# Tuning a minibinder against a carboxyltransferase domain-containing protein

The target is a carboxyltransferase domain-containing protein from Sphingomonadaceae.

Target sequence: MAVPRPTIHICDDWISINLPDMDRVLAARNILSADVRWTEIVPGIDSIAIQFDPALVSPADAASMASDQISDLTQMAGMSPSTKVIPVCYDAALAPDSEYAAKKLGITTETLSSWHAAQIQRVAMLGFMPGFAYLESMEGCSDIGRLANPRQSVAPGSIGIIGRQSCIYSFDSPGGWPIIGRTPLRLFDPAKDQPALLSAGDTVRFEAISKDAFDHWPQETEQ

Starting binder: NRRYERYFRYFYLQIVRRFPGELDEDEKREIRRRLIEEGPIAVFKYLKEDLGLDEEAVNEIIYLI

This is the structural model for those sequences.
């Protein structure tokens, strides 16, 4: 069966390409990264966004170029994964949905942290927000779903879980993921050459830390 | 500001594409301004409260974060 042509949406100096799964998003990122005419490349949940310079490439040409470049998506996911250890405090004060998640998993809230931290996670993509990490585990729960009503404010560093997937919020933002913990690490720092802490394809292990360790976590810049 | 703006353009694109024909140029500019200067919470408040866009559609974007 032939690979369907991707849906392409153009907005200003960006194009967004819908893709059917994570493997194709990662493959597209790798292919598109080879062309310096794409000034930014951002993998999403079910799409990839790329920026071009409209003084050099018309939007129609950009869409045609991108479509041609990704027409053969039979290749390479996970180019050179690194392993990141992310400290997470699972204390109830930082984990408002732990009871809901534990119930859906058929375990106690006391064992939820060790269960989650024991899993090998892979960064599937960075999400819509800069530095937002969307992760996939081999040992998910089938019944954990989105909150019925999204929260108006989810603290940066919050760890969400849905099914076999986890996420890490990079900014204070609204969100619909059940929250089971929080990392003190900064997921996005625009002052760095590599602003996002995590990259698509990284392997992640969560490491449980105490609330005291979370509260006193060292910071590189005083704020 | 231009460099910081680039990091948020994917998020802006996802918002705009979810409301085709429903946002004028002034509204798009305000979304960009809020996203860059105030952050995502201010953007979602604007979409729901000031523009009165369909709450289920706005929540679907929130669910993607």
């Amino acid at each position: 069966m032939a690979v369907p042509r991707p849906t392409i949406h153009i907005c200003d100096d960006w194009i967004s390409i819908n893709l059917p799964d994570m493997d194709r998003v990662l493959a597209a990122r790798n292919i598109l990264s080879a062309d310096v005419r794409w000034t930014e490349i951002v993998p999403g949940i079910d799409s990839i966004a790329i920026q071009f310079d409209p003084a050099l490439v018309s939007p129609a040409d950009a869409a045609s170029m991108a479509s041609d470049q990704i027409s053969d998506l039979t290749q390479m996911a996970g180019m050179s994964p690194s392993t990141k250890v992310i400290p997470v405090c699972y204390d109830a004060a930082l984990a408002p949905d732990s009871e809901y998640a534990a119930k859906k998993l058929g375990i106690t809230t006391e064992t939820l942290s060790s269960w989650h931290a024991a899993q090998i996670q892979r960064v599937a993509m960075l999400g819509f927000m800069p530095g937002f990490a969307y992760l996939e585990s081999m040992e998910g729960c089938s019944d954990i779903g989105r909150l019925a009503n999204p929260r108006q404010s989810v603290a940066p560093g919050s760890i969400g879980i849905i099914g076999r997937q986890s996420c890490i919020y990079s900014f204070d933002s609204p969100g619909g993921w059940p929250i089971i913990g929080r990392t003190p690490l900064r997921l996005f720092d625009p002052a760095k050459d590599q602003p996002a802490l995590l990259s698509a394809g990284d392997t992640v292990r969560f490491e449980a830390i105490s609330k005291d360790a979370f509260d006193h976590w060292p910071q590189e810049t005083e704020q | 500001n231009r460099r910081y703006e680039r990091y948020f353009r994917y998020f802006y694109l996802q918002i705009v594409r979810r409301f085709p024909g429903e946002l004028d140029e002034d509204e798009k500019r305000e979304i960009r301004r809020r996203l860059i200067e105030e952050g995502p919470i201010a953007v979602f408040k604007y979409l729901k409260e000031d523009l009165g866009l369909d709450e289920e559609a706005v929540n679907e974007i929130i669910y993607l974060i």

All structures and effects on binding described here are computed predictions, not measurements.

## Helix 4 and the other helices

Problem: What does I62V/L64E, in the binder's helix 4, do to the starting design?

Solution: It scores about level, so the start remains the template, the best design so far. The start has no reliably predicted placement on the target. In the variant, V62 rests against target P150, P174 and G175, and the E64 backbone hydrogen-bonds to target Y134, without any clear benefit.

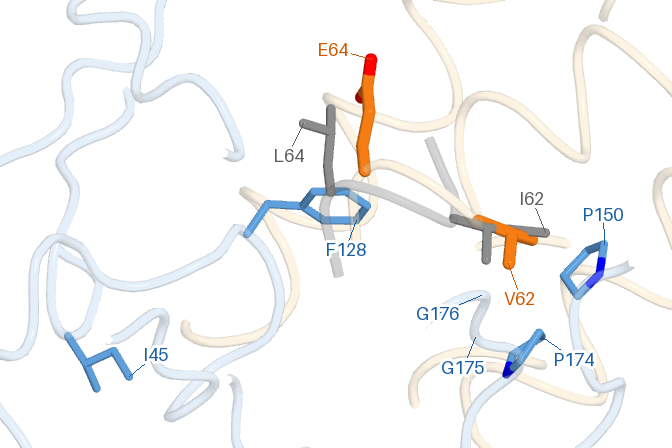
I62V/L64E near target F128, P150, P174 and G175, with old side chains gray, new ones orange and target residues blue. Only one of the repeated predictions is pictured each time, with dashes for its possible hydrogen bonds; the discussion ignores those that don't recur across predictions.

Problem: How does F11Y/Y12I/P40R/Y63K, spanning helices 1, 3 and 4, fare?

Solution: It scores below the template. The step adds two positive charges and removes aromatic bulk, but neither design docks reliably, so contacts cannot explain the decline.

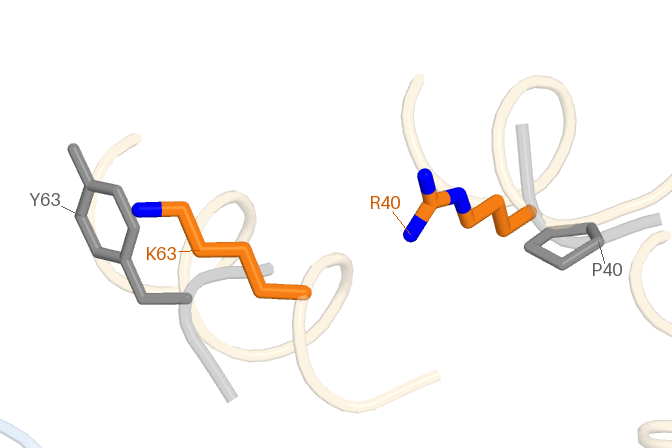
Y63K and P40R, with the old binder overlaid on the new pose.

Problem: What follows from the hydrophobic swaps F8L/I41M/Y63F/I65V, in helices 1, 3 and 4 and the tail?

Solution: The predicted effect is negative. These mutations mostly reshape nonpolar side chains, and the placement stays too uncertain to show why that costs anything.

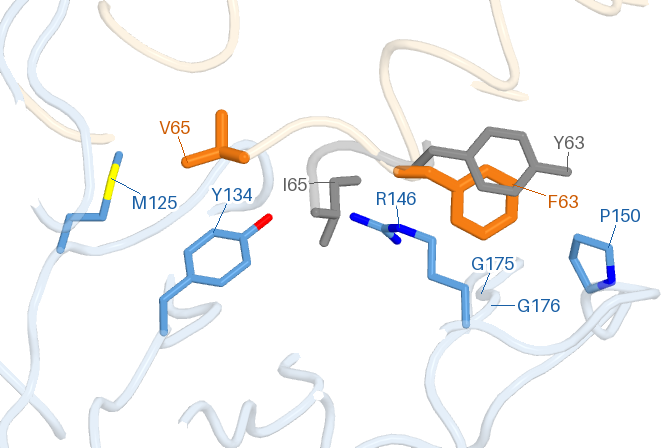
I65V and Y63F near target Y134, R146 and P150, with the old binder overlaid on the new pose.

Problem: Where does F8Y/R9L/I36V/Y63S, in helices 1, 2 and 4, stand?

Solution: The predicted effect is roughly neutral, and the template stays. Removing a charge at position 9 and a ring at 63 leaves the binding mode unresolved.

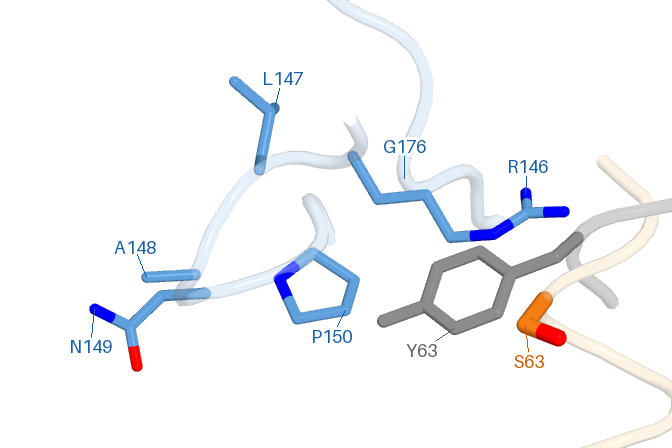
Y63S beside target R146 through P150 and G176.

Problem: What if Y63S comes with a helix 3 mutation, as P40L/Y63S?

Solution: The pair scores below the template. Leucine frees the backbone from proline's constraint, but there is still no dependable complex to interpret.

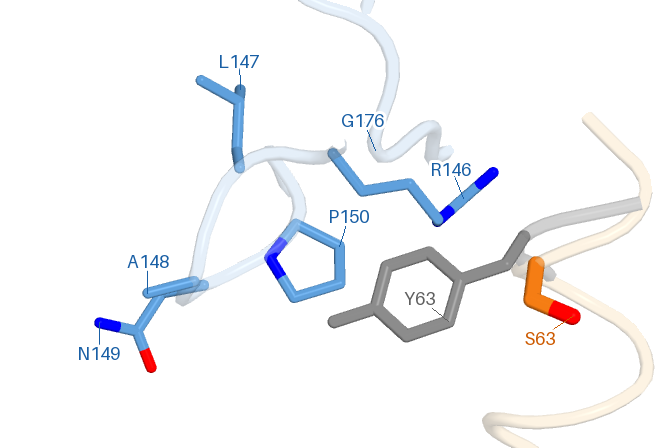
Y63S with target R146, A148, P150 and G176.

Problem: How does F8Y/R9F/L13E/P40V, in helices 1 and 3, compare?

Solution: It scores above the start and becomes the template, now with a defined placement. F9 lies against target strand residues C11, W14 and A49, and E13 hydrogen-bonds to target S16. V40 meets target M129 and S173, while Y8 only grazes target F128 and M129. Phenylalanine plausibly suits its nonpolar patch better than arginine, though no mutation is tested alone.

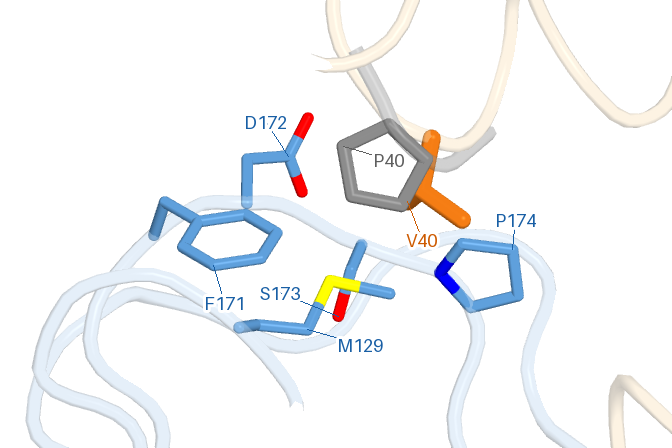
P40V near target M129, S173 and P174.

## The C-terminal tail and helix 1

Problem: What is the effect of L64I/I65V, at the binder's C-terminus?

Solution: The predicted effect is positive, and both mutations carry forward. L64 has a contact with target F128 and a backbone hydrogen bond to target Y134, whereas I64 only brushes the surface. V65 preserves the packing against target F128 and F132 and the backbone bond to Y169, and adds backbone bonds to target G176 and W177. The reshaped end may seat its main chain better.

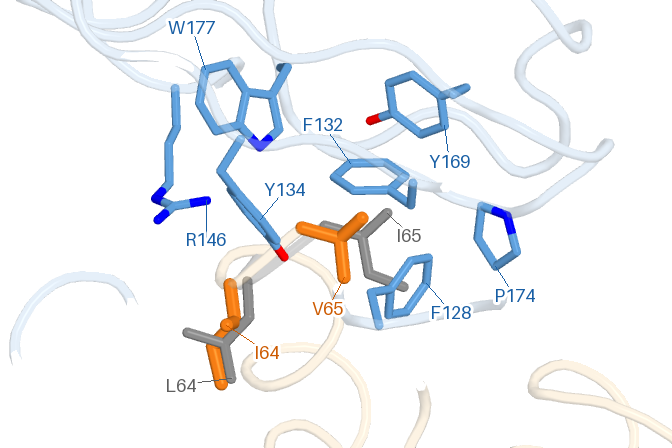
L64I/I65V among target F128, F132, Y134, Y169 and W177.

Problem: What happens with Y10H/V65I, in helix 1 and the tail?

Solution: It scores below the template. Y10 covers target V42, G44, A49 and M125 and hydrogen-bonds to S47 and A49. The smaller histidine covers less and bonds to the target backbone at V42 and P43 instead. I65 touches only target Y134, losing valine's backbone bonds. Either site could account for the drop.

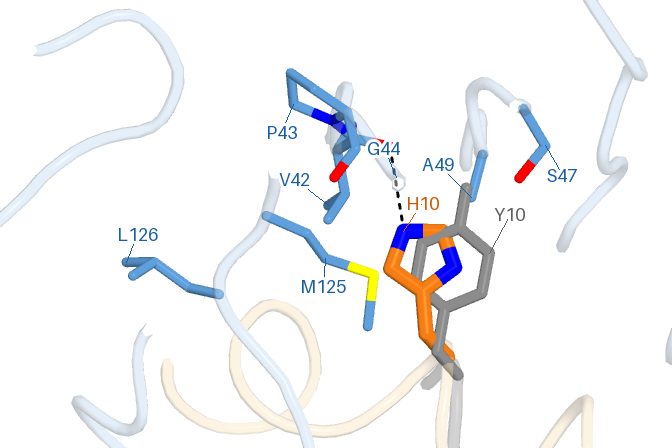
Y10H among target V42, P43, S47, A49 and M125.

## Helices 1 and 2 near the target's N-terminus

Problem: Does R17K/K28R, exchanging basic residues in helices 1 and 2, matter?

Solution: It scores far above the template and replaces it. K17 leans on target H9 just as arginine does. K28 hardly reaches target D12, but R28 forms a salt bridge with it, and binder E25 no longer sits close to that like charge. Arginine's longer reach and the eased repulsion are a likely explanation, although the two mutations are not separated.

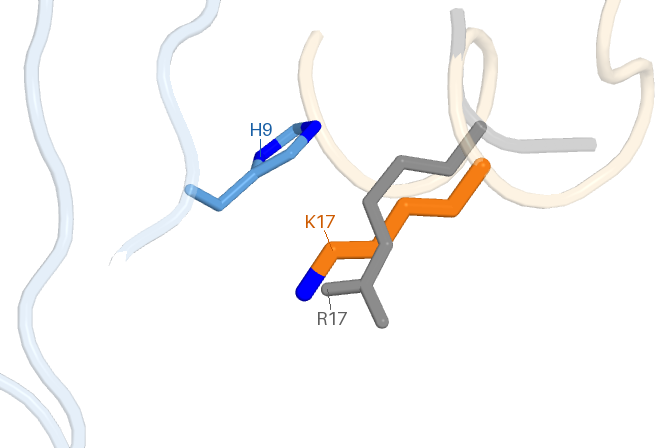
R17K beside target H9.

## Helix 1 along the target's strands and loops

Problem: How does Y7W/V65P, in helix 1 and the tail, turn out?

Solution: The predicted effect is strongly negative. W7 retains tyrosine's contacts with target L126, P130 and F188 and reaches A196, but loses M129 and the main-chain hydrogen bond with F128. P65 still packs against target F128 but drops the backbone bond to W177. Packing apparently cannot replace these bonds.

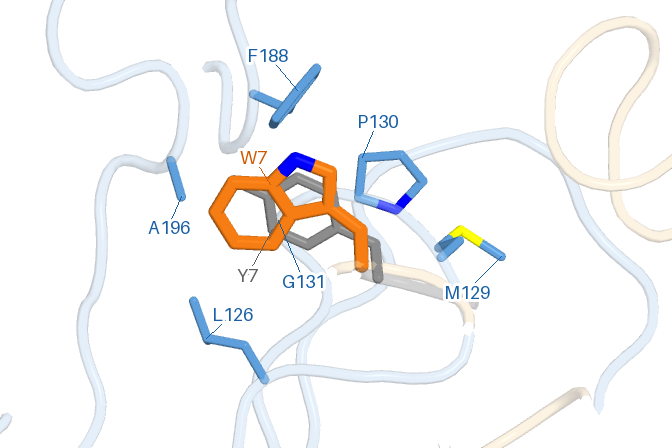
Y7W among target L126, M129, P130, F188 and A196.

Problem: What does R6P/E13L, both in helix 1, bring?

Solution: It scores far below the template. R6 forms a salt bridge with target E40 and bonds to the backbone of target I41; proline does neither and may distort the helix. L13 touches target C11, but cannot make glutamate's hydrogen bonds to target H9 and S16.

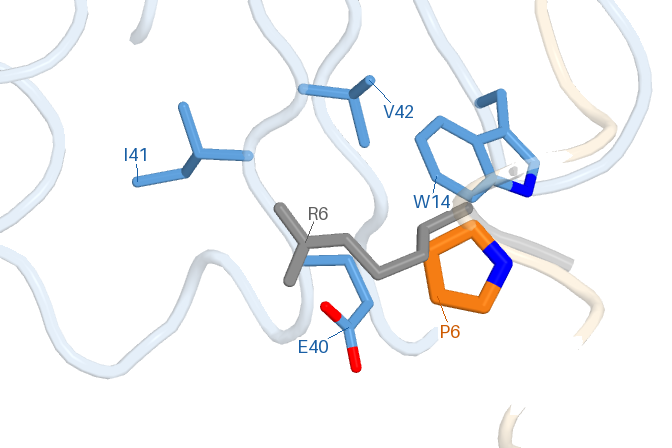
R6P near target W14, E40, I41 and V42.

Problem: And what of Y10P/E13L, in the same helix?

Solution: This step has a large negative predicted effect. Of tyrosine's contacts, P10 keeps only target V42, and L13 again forfeits its hydrogen bonds. Binder Y7 also loses its backbone bond with target F128, suggesting that a mid-helix proline disturbs its neighbors. The share due to E13L is unknown, since both its appearances include a proline.

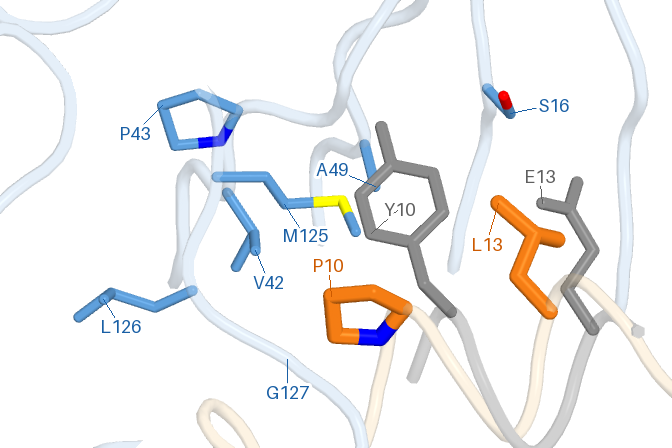
Y10P/E13L near target S16, V42, A49 and M125.

## Around target F128 and the neighboring surfaces

Problem: Where does F11E/Y63V, in helices 1 and 4, land?

Solution: It scores far below the template. E11 trades packing against target F128 for a hydrogen bond to its backbone, putting a charge beside a nonpolar loop. Y63 lies against target R146 and P150 and bonds to the A148 backbone, while V63 holds no lasting contact, probably for lack of reach.

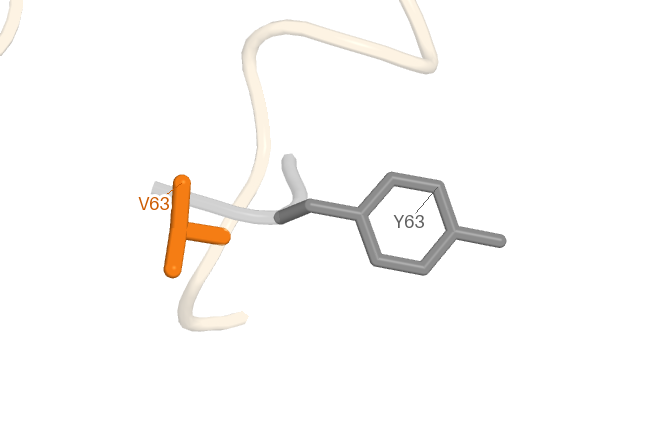
Y63V, with the old binder overlaid on the new pose.

Problem: What comes of F11L/I41R, in helices 1 and 3?

Solution: The predicted effect is positive, making this the new template. L11 maintains the contact with target F128, so a ring seems unnecessary there. R41 still touches target P174 and adds a salt bridge to D172 and a hydrogen bond to the Q152 backbone, plausibly using both its aliphatic stem and its charged tip. Binder E60 also gains a salt bridge with target R146, so the benefit may be shared.

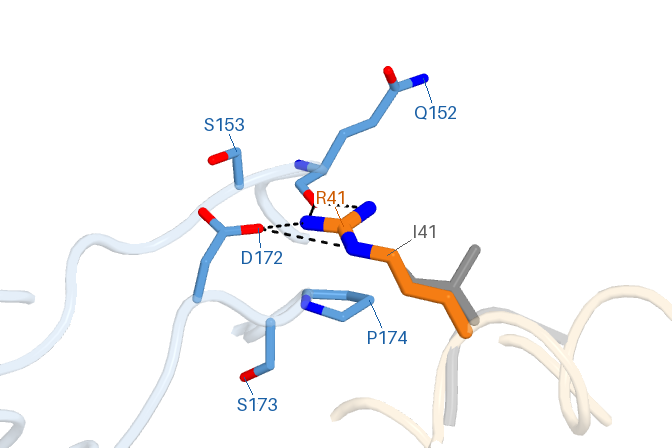
I41R near target Q152, D172 and P174.

Problem: How does the design respond to Y12W/I64P, in helices 1 and 4?

Solution: The predicted effect is sharply negative. W12 touches target C11 and D12 but lacks tyrosine's hydrogen bond to D12. In this template, I64 packs against target F128 and makes backbone bonds to Y134 and W177; P64 merely rests on Y134. Proline's rigidity may misalign the C-terminus.

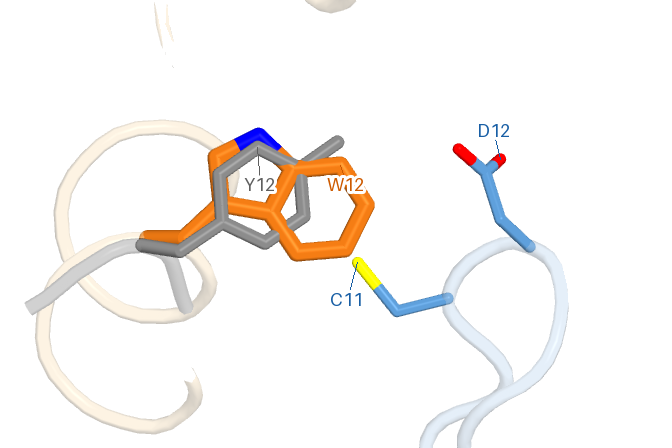
Y12W beside target C11 and D12.

Problem: What results from R6P/V40T/Y63S/V65I, across helices 1, 3 and 4 and the tail?

Solution: It scores far below the template. P6 again loses the salt bridge to target E40, and T40 exchanges packing on target F128 for a hydrogen bond to S173. S63 keeps only target R146, giving up tyrosine's bonds to the L147–N149 backbone. I65 loses target F128 and W177. With so many losses, no single cause can be assigned.

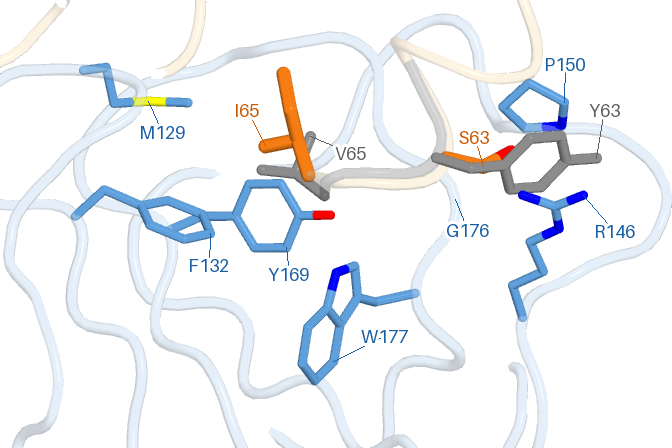
V65I and Y63S near target F132, R146, P150, Y169 and W177.

## The whole interface

The best design is the template produced by F11L/I41R. It carries F8Y/R9F/F11L/L13E/R17K/K28R/P40V/I41R/L64I/I65V, scores far above the start and has a confidently predicted interface.

Final binder: NRRYERYYFYLYEQIVKRFPGELDEDERREIRRRLIEEGVRAVFKYLKEDLGLDEEAVNEIIYIV

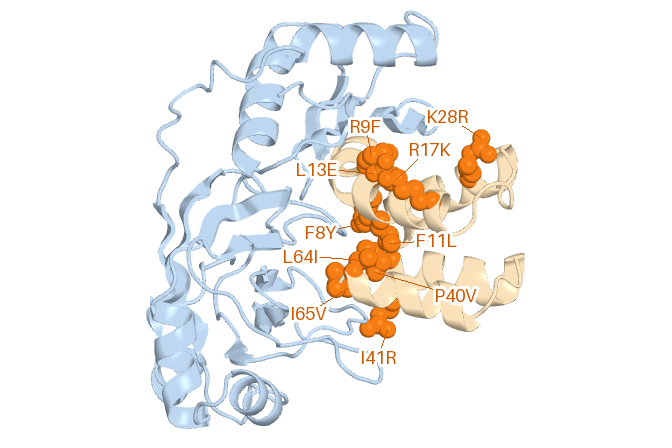
The final complex, with the target pale blue, the binder pale orange and side chains that differ from the start as orange spheres.

The predictions favor an aromatic face on helix 1: Y7 against target L126, M129, P130 and F188, F9 against target C11, W14 and A49, and Y10 against target M125 and Y134. Nonpolar side chains at binder positions 11, 40, 64 and 65 surround target F128.

They also favor matched polar partners around this core. Arginines at binder positions 6, 28, 32 and 41 pair with target E40, D12, D13 and D172, while binder Y12 and E13 supply hydrogen bonds. At the C-terminus, the preferred designs have Y63 reaching the target's R146–P150 loop, followed by I64 and V65 bonding through their backbones.

The predictions disfavor variants with proline at binder positions 6, 10, 64 or 65, tryptophan at 7 or 12, histidine at 10, glutamate at 11, leucine at 13, a small residue at 63 or isoleucine at 65. Because every step combines mutations, each of these single-position preferences remains an inference.